Mutating a minibinder against a pyridoxal-phosphate dependent enzyme

The starting design is a helical, 85-residue minibinder set against a pyridoxal-phosphate dependent enzyme from Actinomycetes. All structures and binding outcomes here are computed predictions, not assay results.

Target sequence: MDRPARHGRGRLDGRPVGHRVAHSPGRGTRALVPMTAPDRFPLTITPTPLRRAPGLEDHLGSGPIWVKRDDLIGFAVAGNKARPLEYLIGDALAHGADVLVATGSPTSNFCPAAALAARRAGLYCELIHSGAPPADPPVTMRMSEAAGAQLRFDPTVSRADLDEVVHRRVVELRKRGRRPYSVPRGGATAIGGVGFAVAAQELATQCAELDIEAGTIVIPTGSGGTQAGLLAGRAGSNLPLQVVGASVSRPVEEIRARVHHLAGQCARLLGTLEPSADDVEVRDAVGAGFGVASVADRESAHLALTAVGLLLDDTYGAKAMTVLRALTRESDGPFIFWCTGGLPSALHALEGPA

Starting binder sequence: MTEDQRIARSIMFEMITGLPDDVQERFVEMAEESGDPRELLDRFNRLMDRVAAAIAPKDPEAAARLRERKDFVSAEVRAILRRDE

This is the structural model for those sequences.
Amino acid sequence: MDRPARHGRGRLDGRPVGHRVAHSPGRGTRALVPMTAPDRFPLTITPTPLRRAPGLEDHLGSGPIWVKRDDLIGFAVAGNKARPLEYLIGDALAHGADVLVATGSPTSNFCPAAALAARRAGLYCELIHSGAPPADPPVTMRMSEAAGAQLRFDPTVSRADLDEVVHRRVVELRKRGRRPYSVPRGGATAIGGVGFAVAAQELATQCAELDIEAGTIVIPTGSGGTQAGLLAGRAGSNLPLQVVGASVSRPVEEIRARVHHLAGQCARLLGTLEPSADDVEVRDAVGAGFGVASVADRESAHLALTAVGLLLDDTYGAKAMTVLRALTRESDGPFIFWCTGGLPSALHALEGPA
Amino acid sequence: MTEDQRIARSIMFEMITGLPDDVQERFVEMAEESGDPRELLDRFNRLMDRVAAAIAPKDPEAAARLRERKDFVSAEVRAILRRDE
């Protein structure tokens, strides 16, 4: 498709909320880290509910447990992935992108959310998937196809190669005259973190309304983007809660450092106080391995389903619930369990082995 | 390549997202040329230092932020490559 030339004055300077800094012609596209947050591209129905979970409290003999229902985000089955996408899409549009390039495995929950977000924004979407095309496409891949995304596979590419393959594709697209916007796996950037900083403000309002004056939030932490954004947003709000990340894939010391670094970058975008290293609390939750549920994780998923009616995936949600269970034996709360979504994976796990 | 070597490369590619197009293209070329991940890391660091130096006259705070990111990424990559050994 022939891309129209700049429309008269092309409004790259629409000064979105958080997109500040002098509109300097000498900076070009400013391919550097943005100095202010981009405008939001609305995808979500927020605030998401914050509800008591008395069945869980009773089973665990715990003080108050609340559930933040980001699984009910209102954009497909994206769960909390919709929050970073609002700002990643906003940034893509502010830079005049015409194609979004995202990546993950065919079972990724992020990829179909990115594809649907791109479609809603009028962007083409390319998804780079590791491995060979599955003989029996998972529902996540079928959603990506329904969104009109172009799926690209390379059987020689492992999950670890994906960011490099994305950059090779981005260079190729630019040579063909396109304007790609690439997103790392899971959208875990300072820009994506703005979505969770807004979520921290949202939660602070809910806590004030419910007289929750102290306590602990439990989240799953993979790449660190969720935790980093929450910490950056906590610094700029009256959120009275500790954030404990359940590390699902990385050693605690590695992910603590990554979360701290990313939170500082996100805080700079927001103009908030940078969180200290002491603000970053992480618990080991790897268990049987990333993507592999231990016995404890399966028990946690079962408990969430039967005591609350929550569908937790084996990779993220179940491991975070395992950490919550341990924390309830160490203190009386209150606790907030952040239910992040993962519905396709959660349903697949109930069907039996893949 | 080992899995840790792939992860190390991935972290460097994550960082260059959002940098100027010519910087991204240059790093893709370096990655295609390099079989030694420690050599690639050295070239990455030098590229980031050149970019920061080019920025510094007009925006010294952005240059400082880029160097901070580079230092963090370099430490992360070295730790991962040490695991592989």
């Amino acid at each position: 498709m022939d891309r129209p030339a700049r429309h008269g004055r092309g409004r790259l300077d629409g000064r979105p909320v958080g997109h500040r800094v002098a509109h300097s012609p000498g900076r070009g596209t400013r391919a550097l880290v943005p100095m202010t947050a981009p405008d939001r591209f609305p995808l979500t129905i927020t605030p998401t509910p914050l509800r008591r979970a008395p069945g869980l409290e009773d089973h665990l003999g715990s003080g108050p447990i609340w559930v933040k229902r980001d699984d009910l985000i209102g954009f497909a089955v994206a769960g909390n992935k919709a929050r970073p996408l609002e700002y990643l899409i906003g940034d893509a549009l502010a830079h005049g992108a015409d194609v979004l390039v995202a990546t993950g495995s065919p079972t990724s929950n992020f990829c179909p959310a990115a594809a649907l977000a791109a479609r809603r924004a009028g962007l083409y979407c390319e998804l780079i998937h590791s491995g060979a095309p599955p003989a029996d496409p998972p529902v996540t891949m079928r959603m990506s196809e329904a969104a009109g995304a172009q799926l690209r596979f390379d059987p020689t590419v492992s999950r670890a190669d994906l960011d490099e393959v994305v950059h090779r594709r981005v260079v190729e697209l630019r040579k063909r005259g396109r304007r790609p916007y690439s997103v790392p796996r899971g959208g875990a950037t300072a820009i994506g973190g703005v979505g969770f900083a807004v979520a921290a403000q949202e939660l602070a309002t809910q806590c004030a309304e419910l007289d929750i004056e102290a306590g602990t939030i439990v989240i799953p932490t993979g790449s660190g983007g969720t935790q980093a954004g929450l910490l950056a947003g906590r610094a700029g709000s009256n959120l009275p809660l500790q954030v404990v990340g359940a590390s699902v894939s990385r050693p605690v010391e590695e992910i603590r450092a990554r979360v701290h670094h990313l939170a500082g970058q996100c805080a700079r975008l927001l103009g908030t106080l940078e969180p200290s290293a002491d603000d970053v609390e992480v618990r080991d939750a790897v268990g049987a391995g990333f993507g592999v549920a231990s016995v404890a994780d399966r028990e946690s998923a079962h408990l969430a389903l039967t005591a609350v009616g929550l569908l937790l995936d084996d990779t993220y949600g179940a491991k975070a619930m395992t950490v919550l269970r341990a924390l309830t034996r160490e203190s009386d709360g209150p606790f907030i369990f952040w239910c992040t979504g993962g519905l396709p994976s959660a349903l697949h796990a109930l069907e039996g082995p893949a | 390549m080992t899995e840790d070597q792939r992860i190390a490369r991935s972290i460097m590619f994550e960082m260059i997202t959002g940098l100027p197009d010519d910087v991204q293209e240059r790093f893709v070329e370096m990655a295609e040329e390099s079989g030694d991940p420690r050599e690639l890391l050295d070239r990455f660091n030098r590229l980031m230092d050149r970019v920061a130096a080019a920025i510094a006259p007009k925006d010294p705070e952005a240059a400082a932020r880029l160097r901070e990111r580079k230092d963090f990424v370099s430490a992360e990559v070295r730790a991962i490559l040490r695991r592989d050994e």

Binder helices 1 and 2 meet the target helix around H167. Binder F13, I16 and V28 make nonpolar contact there, while binder R6, R9, D21 and E32 form salt bridges with target D161, E164, R174 and R168, respectively. Binder helix 4 follows another target helix, from E254 to R268.

Trial 1. The binder takes E to Y at position 3 and R to V at position 9, and computed binding drops sharply. In helix 1, E3 only grazes target S158 and A160, whereas R9 pairs with target E164. Valine cannot supply that charge, a plausible cause, but the variant has no reliable placement to inspect. The starting design remains the running best.

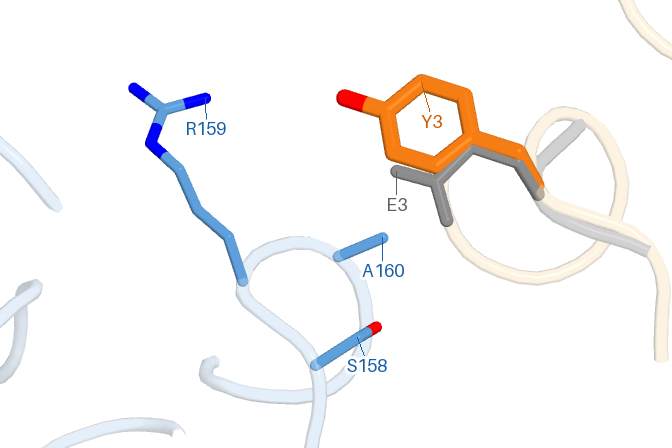
E to Y at position 3, overlaid on the earlier pose by target S158, R159 and A160, with the old side chain gray, the new orange and target residues blue. These views use one predicted model apiece and draw its polar contacts as dashes; the description keeps to bonds found in a majority of the models.

Trial 2. I to K at position 7, D to Y at position 21 and F to L at position 72 together rank far worse. The calculation cannot place this binder with confidence. Tyrosine lacks the charge that pairs D21 with target R174, and leucine offers less surface than F72 lays against target A257 and H261. Either change could matter.

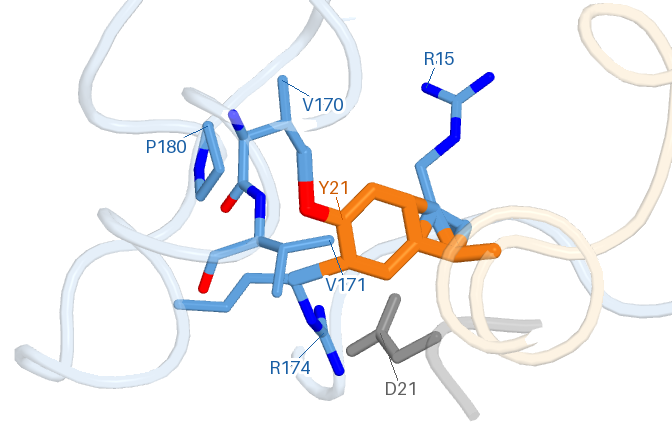
D to Y at position 21, with target V170, V171 and R174.

Trial 3. With I to V at position 11 and D to N at position 59, predicted affinity is higher. Position 11, in helix 1, has no lasting target contact in either form, and loop position 59 brushes target M35 before and after. The contacts do not explain the gain. Both mutations enter the running best.

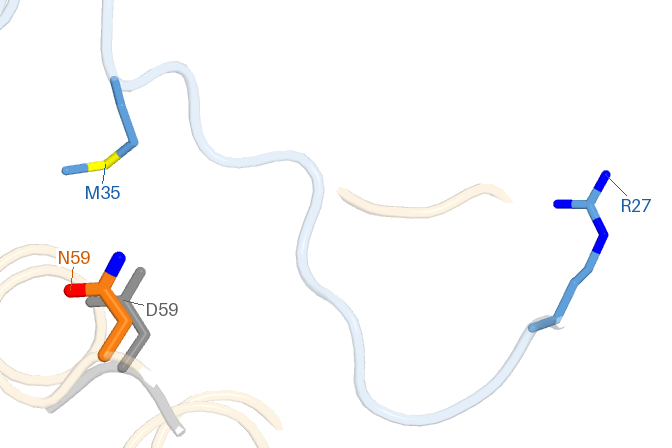
D to N at position 59, with target R27 and M35.

Trial 4. The combination of R to Y at position 9, E to A at position 14 and D to H at position 21 is strongly disfavored by the calculation. The original residues form salt bridges with target E164, R258 and R174, respectively. Stripping charges across both target helices may be why no dependable pose emerges.

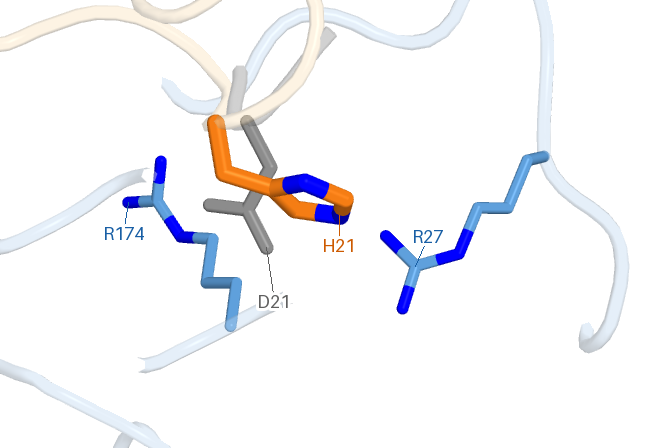
D to H at position 21, overlaid on the earlier pose by target R27 and R174.

Trial 5. M to L at position 30, R to K at position 65 and R to A at position 69 leave computed binding about level. Position 30 makes no regular target contact. K65 stays against target R268 but lacks the old bridge to target E274, and A69 gives up a hydrogen bond to target Q265. The binder shifts, losing the bridges from its E32 and E76 to target R168 and R258, which suggests these links are dispensable. Nothing is carried forward.

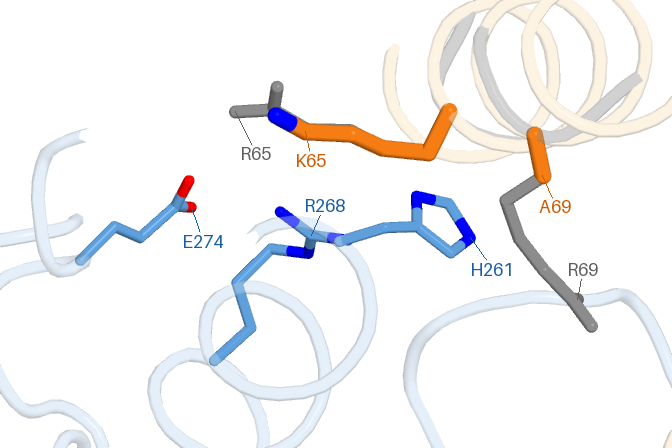
R to K at position 65 and R to A at position 69, with the old binder overlaid on the new pose by target H261, R268 and E274.

Trial 6. After P to Y at position 20, E to Y at position 32 and F to A at position 72, predicted affinity is much lower. Y20 keeps the loop's contact with target L32, and Y32 rests against target R168 in place of a salt bridge. A72 hardly reaches target H261, so lost aromatic packing may contribute. The pose also moves, breaking the bridge from binder E68 to target R268.

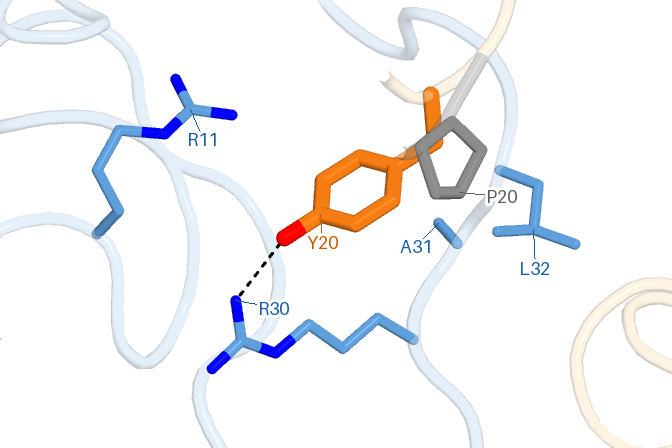
P to Y at position 20, with target R30, A31 and L32.

Trial 7. G to D at position 18 and A to G at position 31 send computed binding far down. The original residues only skim target L32 and E164, respectively, and the variant's placement is uncertain. Glycine could loosen binder helix 2, though the contacts themselves offer little explanation.

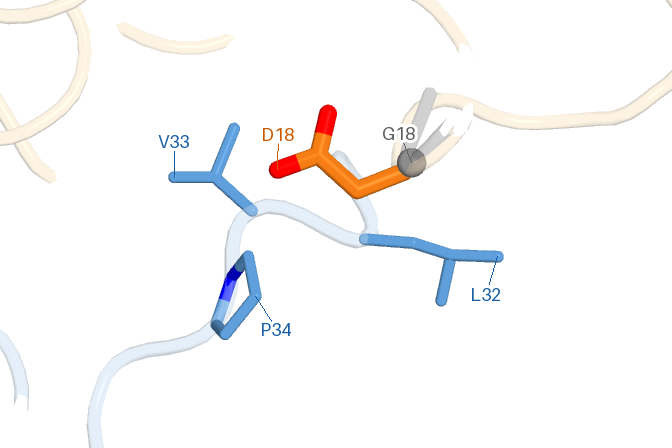
G to D at position 18, overlaid on the earlier pose by target L32, V33 and P34.

Trial 8. A variant with R to K at position 9 and I to D at position 16 ranks far worse. It finds no convincing pose. Lysine preserves the positive charge facing target E164, with shorter reach, while aspartate puts a charge where I16 lies against target H167. The latter is chemically more drastic, but the effects are not separated.

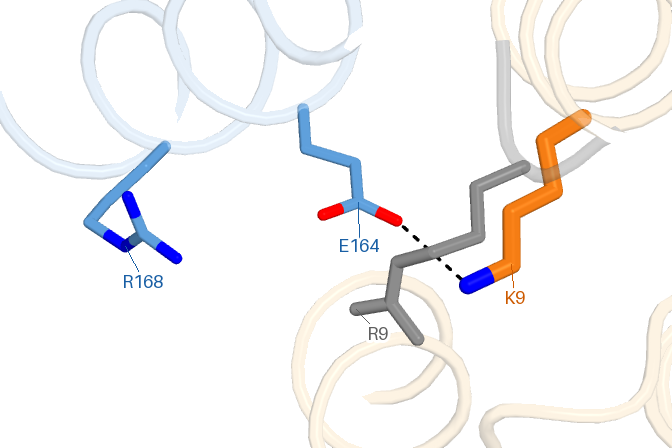
R to K at position 9, with target E164 and R168.

Trial 9. N to D at position 59 and R to E at position 65 leave predicted affinity essentially unchanged. Position 59 loses its faint contact with target M35. E65 pairs with target R268 where R65 pairs with target E274, so the reversal may simply trade partners. Binder E76 also gains a bridge to target R250. The running best stays as it is.

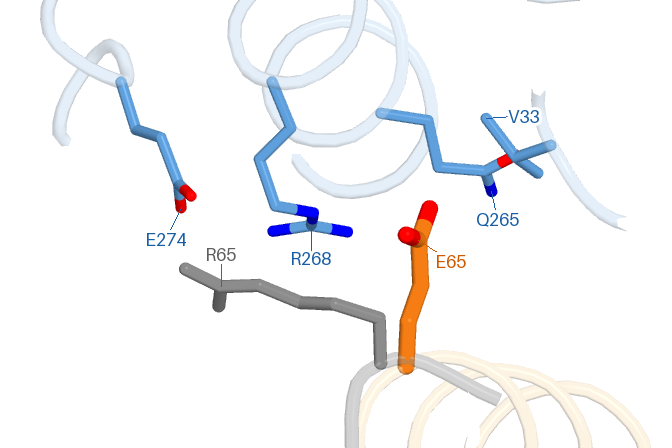
R to E at position 65, with target Q265, R268 and E274.

Trial 10. R to K at position 6, G to I at position 18 and Q to S at position 24 are heavily disfavored by the calculation. Yet K6 keeps the bridge to target D161, I18 still grazes target L32, and S24 retains a hydrogen bond to target R174. Binder E25 gains a bridge to target R174 as binder E32 loses its bridge to target R168. These modest changes do not account for so large a drop.

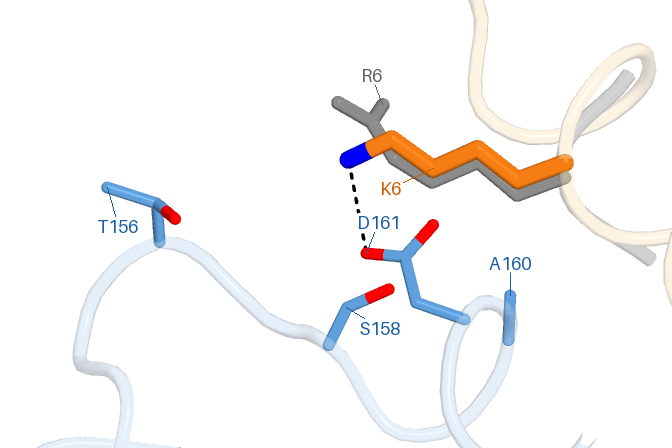
R to K at position 6, with target A160 and D161.

Trial 11. With E to H at position 3, T to Q at position 17 and V to D at position 28, computed binding falls steeply. In the running best, T17 hydrogen-bonds to target H167, and V28 nestles against target H167, R168 and V171. The variant cannot be placed reliably. Glutamine may be too long for that bond, and aspartate is probably costly to bury.

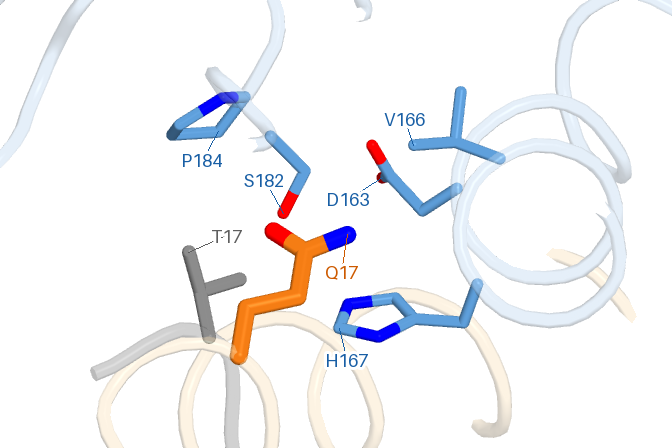
T to Q at position 17, overlaid on the earlier pose by target D163, H167 and P184.

Trial 12. A to S at position 31 and E to F at position 32 give lower predicted affinity. Both sit in helix 2. S31 lightly meets target E164 and R168, and F32 leans on that arginine without the former salt bridge. A ring may substitute poorly for the acid, although trial 5 loses the same bridge at no net cost.

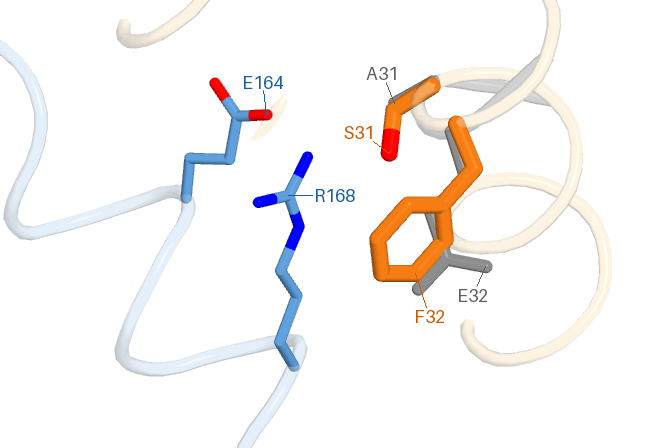
E to F at position 32 and A to S at position 31, with target E164 and R168.

Trial 13. Combining E to A at position 14, T to M at position 17 and E to Q at position 25 makes the design rank far worse. No trustworthy pose results. A14 cannot bridge to target R258, and M17 lacks the hydroxyl that bonds to target H167. These seem likelier causes than Q25, which is similar in size to the glutamate resting on target V171.

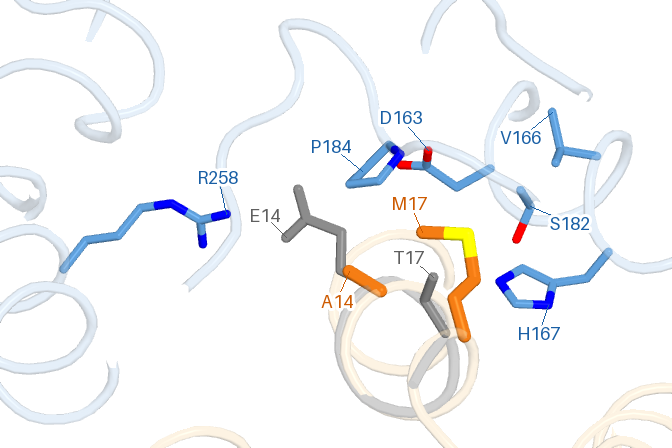
T to M at position 17 and E to A at position 14, overlaid on the earlier pose by target H167, P184 and R258.

Trial 14. With I to E at position 7, S to G at position 10 and G to D at position 18, computed binding goes up. E7 grazes target A160 as I7 does, G10 gives up the hydrogen bond to target D163, and D18 has no persistent contact, so the gain has no evident source. Tolerance of D18 here points toward G31 as the problem in trial 7. All three mutations join the running best.

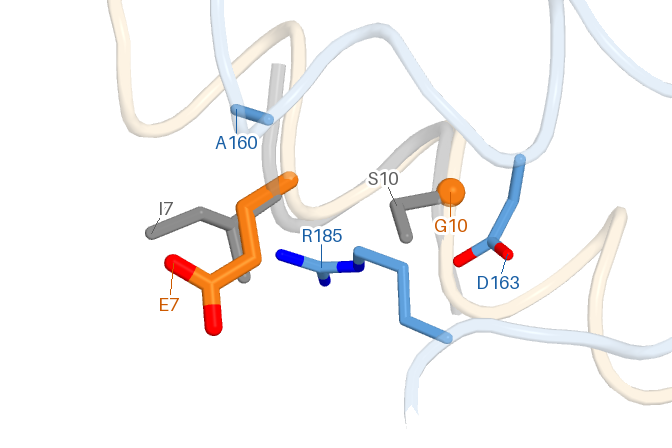
S to G at position 10 and I to E at position 7, with target A160, D163 and R185.

Trial 15. M to A at position 15, R to E at position 65 and I to N at position 80 are favored by the calculation. Positions 15 and 80 make no lasting target contact, while E65 hydrogen-bonds to target Q265 and lies against target R268 without the former charge repulsion. The binder shifts: its E7 bridges to target R185, its E14 meets target P184, and its R69 leaves target Q265. Since E65 brings no net gain in trial 9, it cannot take sole credit. All three are carried forward.

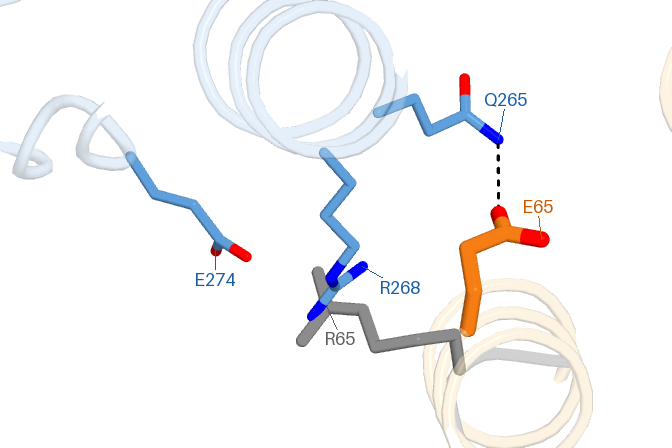
R to E at position 65, with target Q265, R268 and E274.

Trial 16. L to N at position 19 and Q to E at position 24 make predicted affinity much lower. The binder adopts a different pose. N19 loses a light touch on target V33, and E24 keeps neither the contact with target H167 nor the hydrogen bond to target R174. An acid might be expected to pair with that arginine, but no such bridge appears.

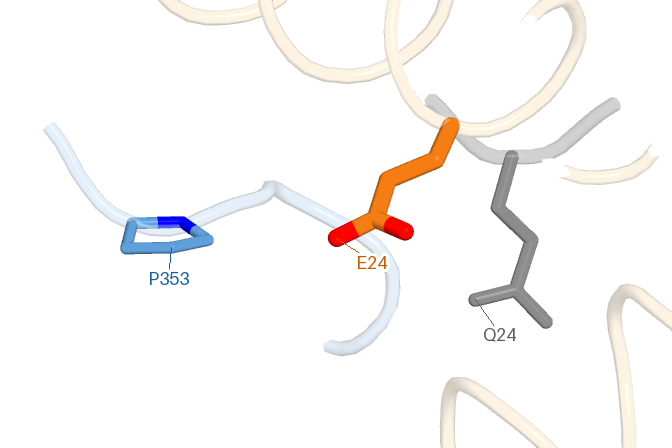
Q to E at position 24, with the old binder overlaid on the new pose by target P353.

The best design overall comes from trial 15 and ranks far better than the start. It carries E7, G10, V11, A15, D18, N59, E65 and N80, and its interface is predicted with confidence.

Final binder sequence: MTEDQREARGVMFEAITDLPDDVQERFVEMAEESGDPRELLDRFNRLMDRVAAAIAPKNPEAAAELRERKDFVSAEVRANLRRDE

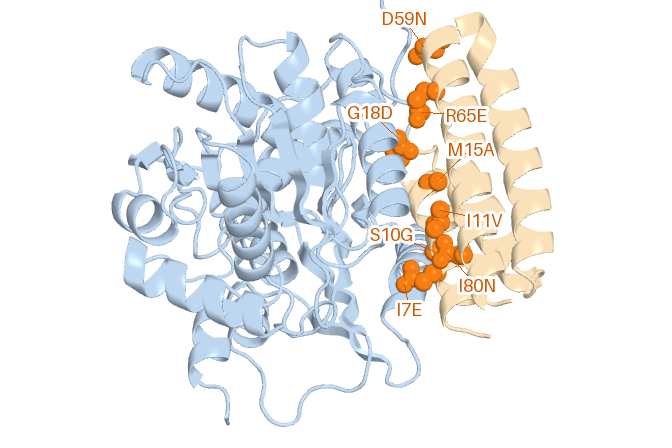
The whole final complex, with the target pale blue, the binder pale orange and side chains that differ from the start as orange spheres.

The predictions favor a binder that surrounds target H167 with an aromatic F13, aliphatic I16 and V28, and neutral polar T17 and Q24. Around this patch, they favor complementary charges: binder R6 and R9 facing target D161 and E164, and binder E7, E14 and D21 facing target R185, R258 and R174. On helix 4, the favored design lays aromatic F72 against target A257, R258 and H261, sets acidic E65 and E68 beside target R268, and pairs R83 with target E254.

The calculation disfavors variants that put acids at binder position 16 or 28, shrink F72, lengthen T17, replace R9 or Q24, or remove the acid at position 14, 21 or 32. Every trial changes several residues, so these preferences are inferences, and some positions, including F13, are never varied. The predicted gains come from changes at the margins of the interface or away from it, with the central side chains preserved.